# Antibody substitutions against a restriction endonuclease S subunit

The target is restriction endonuclease subunit S from the Terrabacteria group, possibly a single domain of it: MATITFQIPDELALRLDPLKDELPQILMLGLREVEANPSNGFSGLTQILEFIASLPSPEEILALRLSDVLQAEIDTLLEKNRTEGLTPIEQRLWQQYEFVEHLVRIAKAQALLKLSEVA

The starting antibody Fv, numbered sequentially along each chain, is: VH: QVQLVQSGAEVKKPGSSVKVSCKASGGIASSPYGVYSWVRQAPGQGLEWMGGIDLFDGETNYAQKFQGRVTITADESTSTAYMELSSLRSEDTAVYYCARNQFLIPFAVWGQGTTVTVSS VL: DIQMTQSPSSVSTSVGDRVTITCRASQDIYDHLAWYQQKPGKAPKLLIYDADSLQSGVPSRFSGSGSGTDFTLTISTLQPEDFATYYCQQDLSEPYTFGGGTKVDIK

Co-folded model of the target and the binder:
Amino acid sequence: MATITFQIPDELALRLDPLKDELPQILMLGLREVEANPSNGFSGLTQILEFIASLPSPEEILALRLSDVLQAEIDTLLEKNRTEGLTPIEQRLWQQYEFVEHLVRIAKAQALLKLSEVA
Amino acid sequence: QVQLVQSGAEVKKPGSSVKVSCKASGGIASSPYGVYSWVRQAPGQGLEWMGGIDLFDGETNYAQKFQGRVTITADESTSTAYMELSSLRSEDTAVYYCARNQFLIPFAVWGQGTTVTVSS
Amino acid sequence: DIQMTQSPSSVSTSVGDRVTITCRASQDIYDHLAWYQQKPGKAPKLLIYDADSLQSGVPSRFSGSGSGTDFTLTISTLQPEDFATYYCQQDLSEPYTFGGGTKVDIK
């Protein structure tokens, strides 16, 4: 159980007050909407996560690559950051990309250790 | 893009130490999931990996050639990595580069290099 | 340690020529191979990662191929700005190791 606190516009607060018991579900749905955008990085991240969930062999993990879709999504965020800066939603998306990258890096390190053991 | 800016050139005597800094800038560079590496290049020679640090857990790894002489550290509050090389010899004269991953692309971004000259 | 053997050590060539540089790893590195360009007095610049993926901002005349132990960098139509030294590097396992470099010079 965790508590987060942040400021919101008064109009939004009024709309959310009658729904406060449902706020966790509303936030979950909002997160899924952000993650499910078919024209951005969610499709590239989803493919990586599904791959990891398939319990691939060490060799398959080491062969995991940045897809063309994910590369395009990353390039878009980098260009926007250079020119306009990232919105809060885009900053969270960037953090999701970095977290997944960290998981893949750990997975590749573990895969390499398994392959270096005498079979 | 992330930029890596290194400290300036240094002239050192044999037996002394040098500490080179590598500061990352740009909003994306402040990630706690970065891996910094140090690579050197002697005059007219190729590239040689010295070691690196994983910011997530502070784990360091060094090439055996430098084990015991190199110390790599990072300061998360300033987004700065450091490499210290001790017991300097004339053959340590080189340009020292820092490099960082960007997502799944290792060594995607490089600093401008720091020239270290070791002479008597 | 994984040894990276790069050839040729140098090539003299002309603008417009096709240039091919090879790199061999002493053991299977799958596709964990990168190519860098370095001009005198400058830091290396990443061209190709994962053996054949073009880094953002790199011209399409650069391409990489290979897997396992044998890899190739190709410059399809050499431009004046492509005269430089090129390095391959394995990033599979520490210590990360570089090839000896290939100097591409004007003929």

All structures and binding outcomes here are computer predictions rather than measurements.

## Candidate 1

VL Asp50 to Leu changes a CDR-L2 residue that lies against target Arg65 and hydrogen-bonds to it through its own backbone. Predicted binding is essentially unchanged, so the starting design remains the current lead. Leucine keeps both interactions, suggesting that the carboxylate is dispensable.

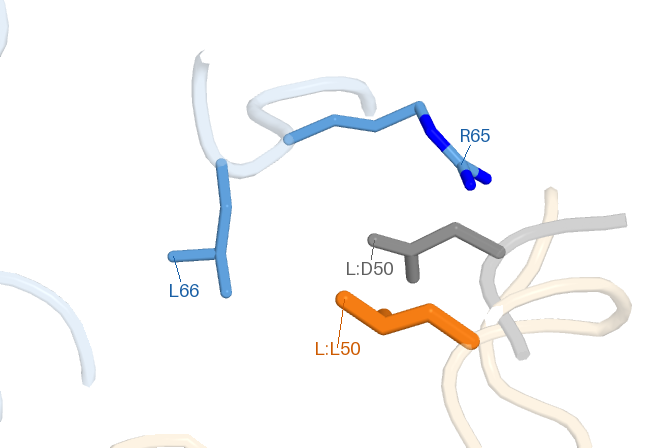
VL Asp50 to Leu beside target Arg65 and Leu66, with the old side chain gray, the new one orange and target residues blue. Here and below, any dashes link polar atoms that lie close in one sampled model; the description keeps to bonds found in a majority of the models.

## Candidate 2

This candidate combines VH Tyr33 to Trp, VH Asp54 to Ser and VL Tyr30 to Trp. VH Tyr33 rests on target Glu98, Phe99 and His102, VH Asp54 forms a salt bridge with target Arg105, and VL Tyr30 touches target Leu62.

The prediction hardly moves, and the lead stands. VH Trp33 keeps the same partners, VL Trp30 adds target Leu115, and VH Ser54 loses contact. Either the salt bridge matters little or the larger rings compensate.

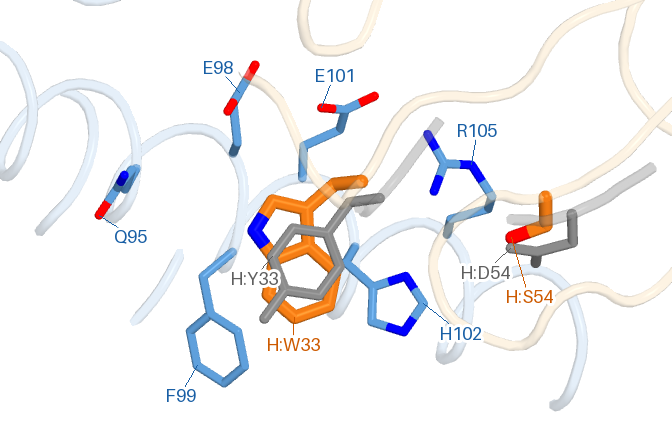
VH Tyr33 to Trp and Asp54 to Ser, with target Glu98, Phe99, His102 and Arg105.

## Candidate 3

VH Asp54 to Met removes the charge paired with target Arg105, and VL Tyr30 to Asp replaces the ring on target Leu62. VL Ser93 to Thr alters a residue grazing target Leu112.

A large predicted loss rules this candidate out. The model cannot place the antibody reliably, so new contacts are unknown. Since serine was tolerated at VH 54, the missing salt bridge alone seems an unlikely cause; a carboxylate facing leucine is one suspect.

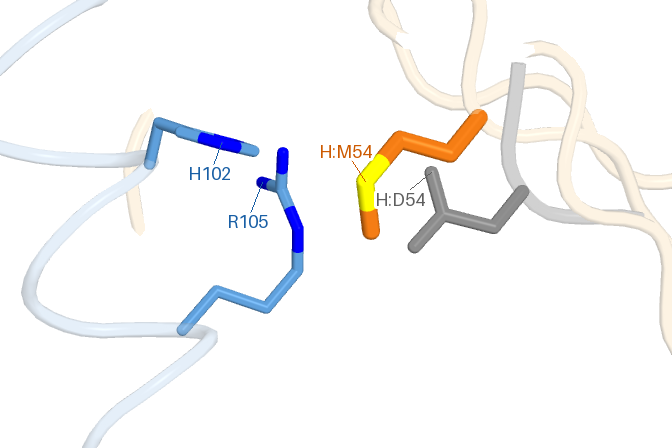
VH Asp54 to Met, near target His102 and Arg105.

## Candidate 4

VH Phe103 to Tyr and VH Leu104 to Val, both in CDR-H3, accompany VL Tyr30 to Arg, opposite target Leu62. The phenylalanine sits against target Ile74, Tyr97 and Glu101, and the neighboring leucine against target Glu101 and Val104.

The result is a predicted loss, and the lead is kept. With no dependable pose, the cause is open: a buried hydroxyl, a shortened side chain or a charge beside leucine could each contribute.

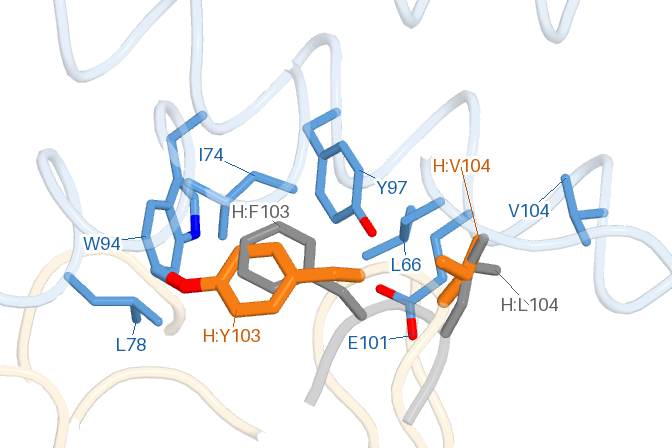
VH Phe103 to Tyr and Leu104 to Val, with target Ile74, Tyr97, Glu101 and Val104.

## Candidate 5

The substitutions are VH Tyr33 to Ile, VH Asn101 to Glu and VL Ser56 to Thr. VH Tyr33 covers target Glu98, Phe99 and His102, VH Asn101 hydrogen-bonds to target Glu101, and VL Ser56 brushes target Asp75.

None is carried forward, as the combination gives a predicted loss. The binding geometry is uncertain, but placing glutamate opposite glutamate invites repulsion, and isoleucine lacks tyrosine's broad face.

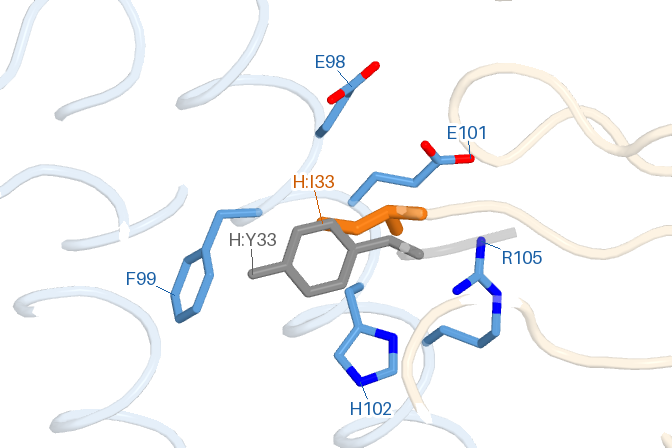
VH Tyr33 to Ile, beside target Glu98, Phe99 and His102.

## Candidate 6

VH Tyr33 to Phe removes the hydroxyl from the CDR-H1 ring that meets target Glu98, Phe99 and His102. There is no appreciable predicted change, and tyrosine stays. Phenylalanine holds target Glu98 and Phe99 but lets go of His102. Since tryptophan was also tolerated, the ring probably matters more than the hydroxyl.

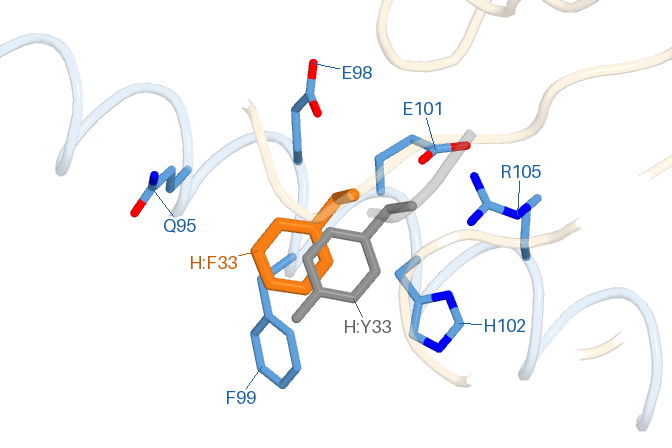
VH Tyr33 to Phe, with target Glu98, Phe99 and His102.

## Candidate 7

VH Phe56 to Tyr and VH Asp57 to Glu, in CDR-H2, come with VL His32 to Tyr, in CDR-L1. VH Phe56 touches target His102, while VH Asp57 has no steady partner. VL His32 hydrogen-bonds to the backbone of target Leu62 and leans on target Lys108.

Together they bring a predicted gain and become the current lead. VL Tyr32 keeps the backbone bond, nestles against target Leu62 and hydrogen-bonds to target Lys108. The two VH positions keep their previous roles, while VH Leu104 picks up target Leu66. Tyrosine's longer reach at VL 32 is a plausible explanation, though this substitution is not isolated.

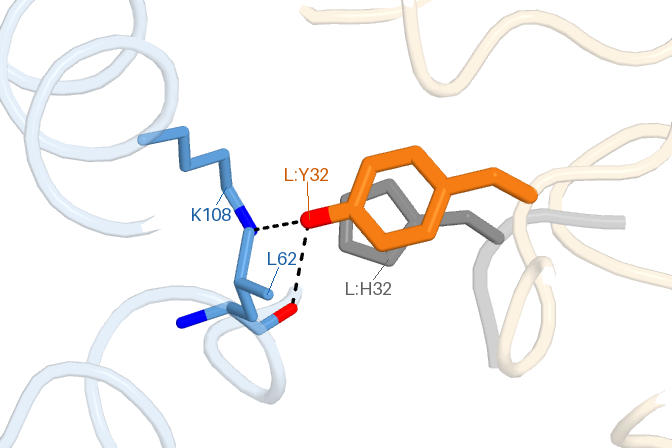
VL His32 to Tyr, with target Leu62 and Lys108.

## Candidate 8

VH Tyr56 to Met exchanges the ring on target His102 for a flexible chain. Predicted binding stays level, leaving the lead in place. Methionine still touches that histidine, and VH Glu57 now hydrogen-bonds to it, while VH Ile28 loses target Leu86. An aromatic ring appears optional here.

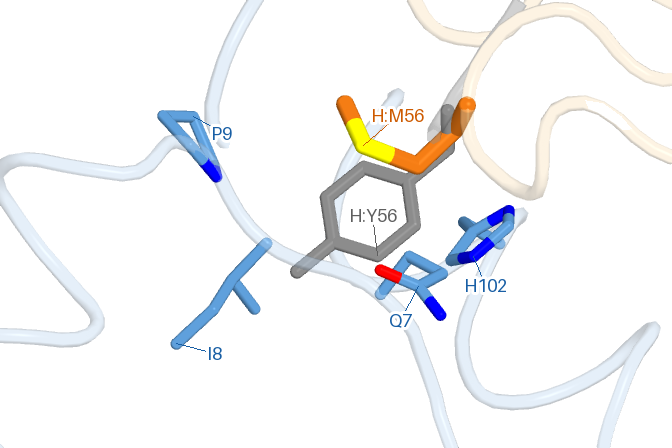
VH Tyr56 to Met, beside target His102.

## Candidate 9

CDR-H3 receives VH Arg100 to His, Asn101 to Gly and Phe103 to Val. In the current lead, the arginine pairs with target Glu98 and the asparagine bonds to target Glu101. The phenylalanine nests among target Leu66, Leu70, Ile74, Tyr97 and Glu101.

The predicted loss is large, and the candidate is dropped. VH His100 and Gly101 make no lasting contact, and the antibody shifts, putting VH Val103 against target Glu101, Val104 and Arg105. Removing the polar links and the hydrophobic anchor together probably unseats the loop.

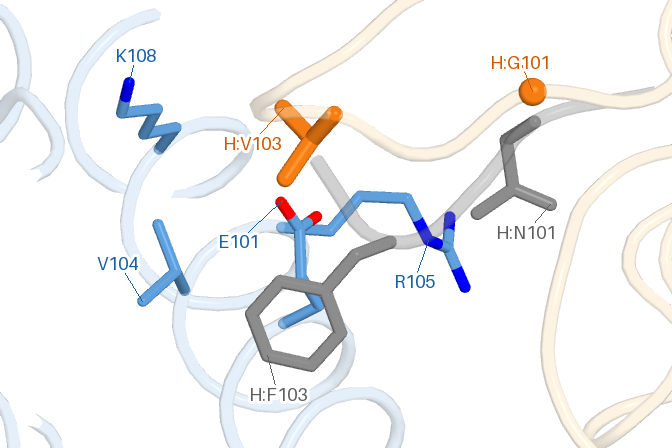
VH Phe103 to Val and Asn101 to Gly, with the old binder laid onto the new pose near target Glu101, Val104 and Arg105.

## Candidate 10

VH Leu104 to Met changes the CDR-H3 residue touching target Leu66, Glu101 and Val104. This single substitution yields a predicted gain and joins the lead.

Methionine keeps target Glu101 and Val104 and trades Leu66 for Leu64 and Arg65. VL Ser53 also regains a hydrogen bond to that arginine. The longer, unbranched chain likely fits better between the target's helix and loop.

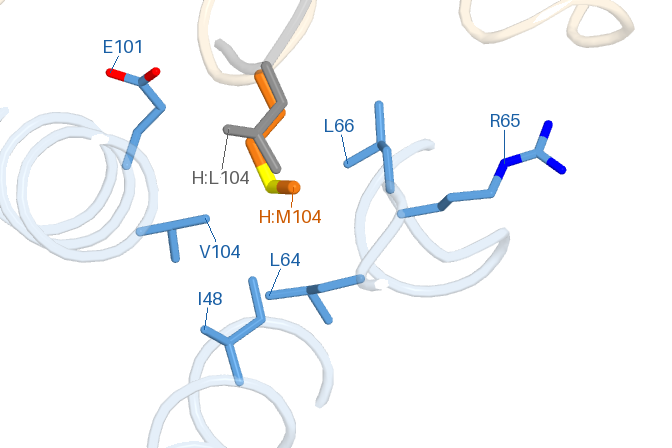
VH Leu104 to Met, with target Leu64, Arg65, Leu66, Glu101 and Val104.

## Candidate 11

VH Ile28 to Val trims a CDR-H1 side chain lying on target Asn81, Leu86 and Trp94. The predicted effect is negligible, and isoleucine is retained. Valine gives up only the asparagine, so the hydrophobic contacts seem to suffice.

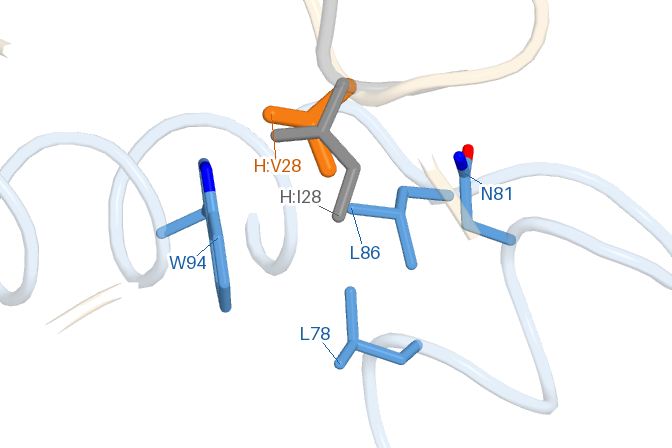
VH Ile28 to Val, near target Asn81, Leu86 and Trp94.

## Candidate 12

VL Asp31 to Ala, Tyr32 to Thr and Ser53 to Thr are made together. The aspartate forms a salt bridge with target Arg65, the serine hydrogen-bonds to it, and the tyrosine links target Leu62 and Lys108.

A large predicted loss follows, so the lead is unchanged. VL Ala31 and Thr53 only skim the arginine, VL Thr32 loses contact, and a salt bridge from VL Asp50 to the arginine also disappears. The light chain's polar network probably matters collectively.

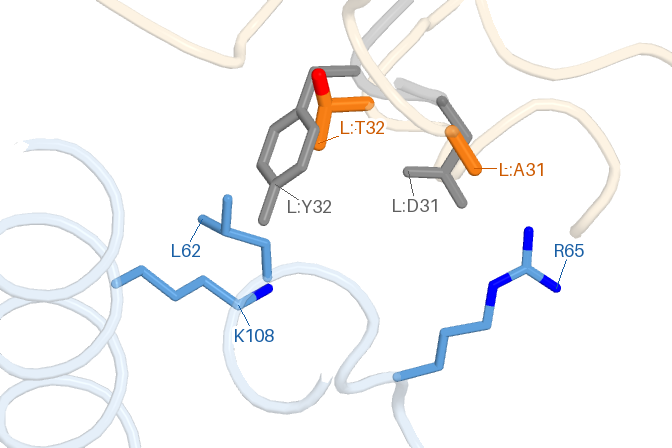
VL Tyr32 to Thr and Asp31 to Ala, with target Leu62, Arg65 and Lys108.

## Candidate 13

Here VH Gly27 to Tyr and VH Phe103 to Leu accompany VL Leu92 to Val. The glycine just reaches target Asn81, the phenylalanine fills the patch around target Leu66, Leu70, Ile74 and Tyr97, and VL Leu92 touches target Leu112.

This set is discarded after a large predicted loss. The pose shifts, with VH Leu103 leaving target Leu66 and Leu70 for Trp94 and Glu98, and VH Asn101 losing its hydrogen bond. VH Tyr27 meets target Asn81 and Trp94, while VH Ile28 loses its hydrophobic partners. VL Val92 keeps its contact. Crowding at VH 27 or poorer filling at VH 103 could be responsible.

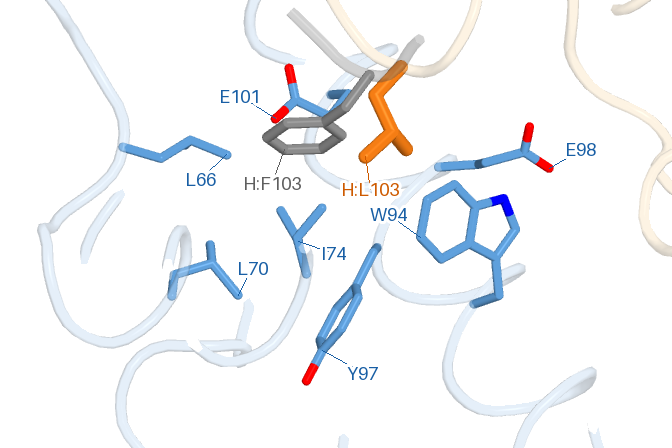
VH Phe103 to Leu, among target Leu66, Leu70, Ile74, Trp94 and Tyr97.

## Candidate 14

VH Ala29 to Trp, at a position without steady target contact, joins VL Tyr49 to Phe and VL Asp50 to Met. The framework tyrosine rests on target Leu66 and hydrogen-bonds to target Gln71. The aspartate holds target Arg65 by a salt bridge and a backbone hydrogen bond.

The model returns a predicted gain, making this the current lead. VL Phe49 keeps the leucine contact, while VL Ser56 now bonds to target Gln71 and Asp75. VL Met50 lies along the arginine and retains the backbone bond. VH Trp29 has no steady partner, but VH Ile28 gains a backbone hydrogen bond to target Trp94. Subtle reseating may explain the gain, which cannot be assigned to one substitution.

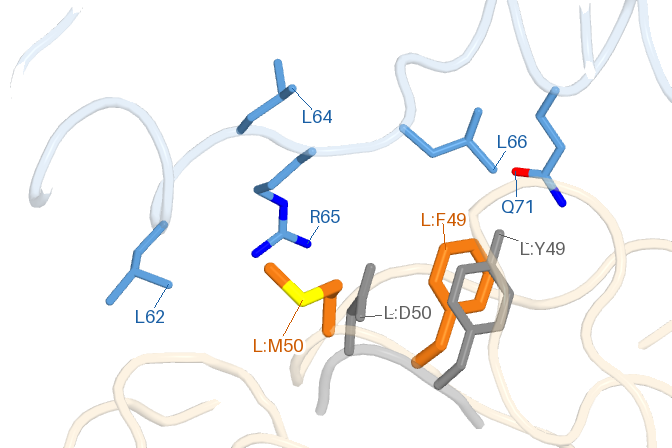
VL Asp50 to Met and Tyr49 to Phe, with target Arg65, Leu66 and Gln71.

## The resulting design

The best design overall is candidate 14: VH: QVQLVQSGAEVKKPGSSVKVSCKASGGIWSSPYGVYSWVRQAPGQGLEWMGGIDLYEGETNYAQKFQGRVTITADESTSTAYMELSSLRSEDTAVYYCARNQFMIPFAVWGQGTTVTVSS VL: DIQMTQSPSSVSTSVGDRVTITCRASQDIYDYLAWYQQKPGKAPKLLIFMADSLQSGVPSRFSGSGSGTDFTLTISTLQPEDFATYYCQQDLSEPYTFGGGTKVDIK

It carries VH Trp29, Tyr56, Glu57 and Met104 with VL Tyr32, Phe49 and Met50. Its predicted gain over the start is large, and the modelled interface is moderately confident.

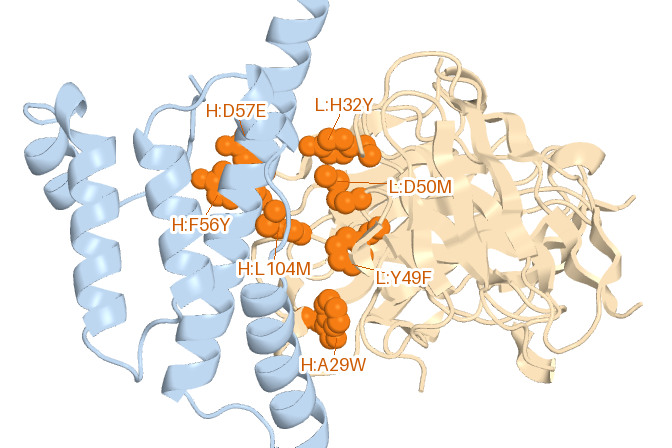
The final complex, with the target pale blue, the binder pale orange and the substituted side chains as orange spheres.

## What this target wants

The predictions favor a hydrophobic CDR-H3 core, with phenylalanine at VH 103 in the patch around target Ile74 and Tyr97, and methionine at VH 104 reaching the target's Leu64 to Leu66 loop. Beside it, VH Arg100 and Asn101 complement target Glu98 and Glu101. An aromatic at VH 33 and a branched hydrophobe at VH 28 suit the adjoining surface.

On the light chain, they favor tyrosine at VL 32 between target Leu62 and Lys108, an aromatic at VL 30, and polar partners for target Arg65 at VL 31, 52 and 53. VL 50 bonds through its backbone and accepts nonpolar side chains.

The changes to avoid are replacing VH Phe103, putting charge at VL 30 or acid at VH 101, and stripping the polar contacts around target Arg65. Each appears only in combined substitutions with a predicted loss, so its individual cost remains uncertain.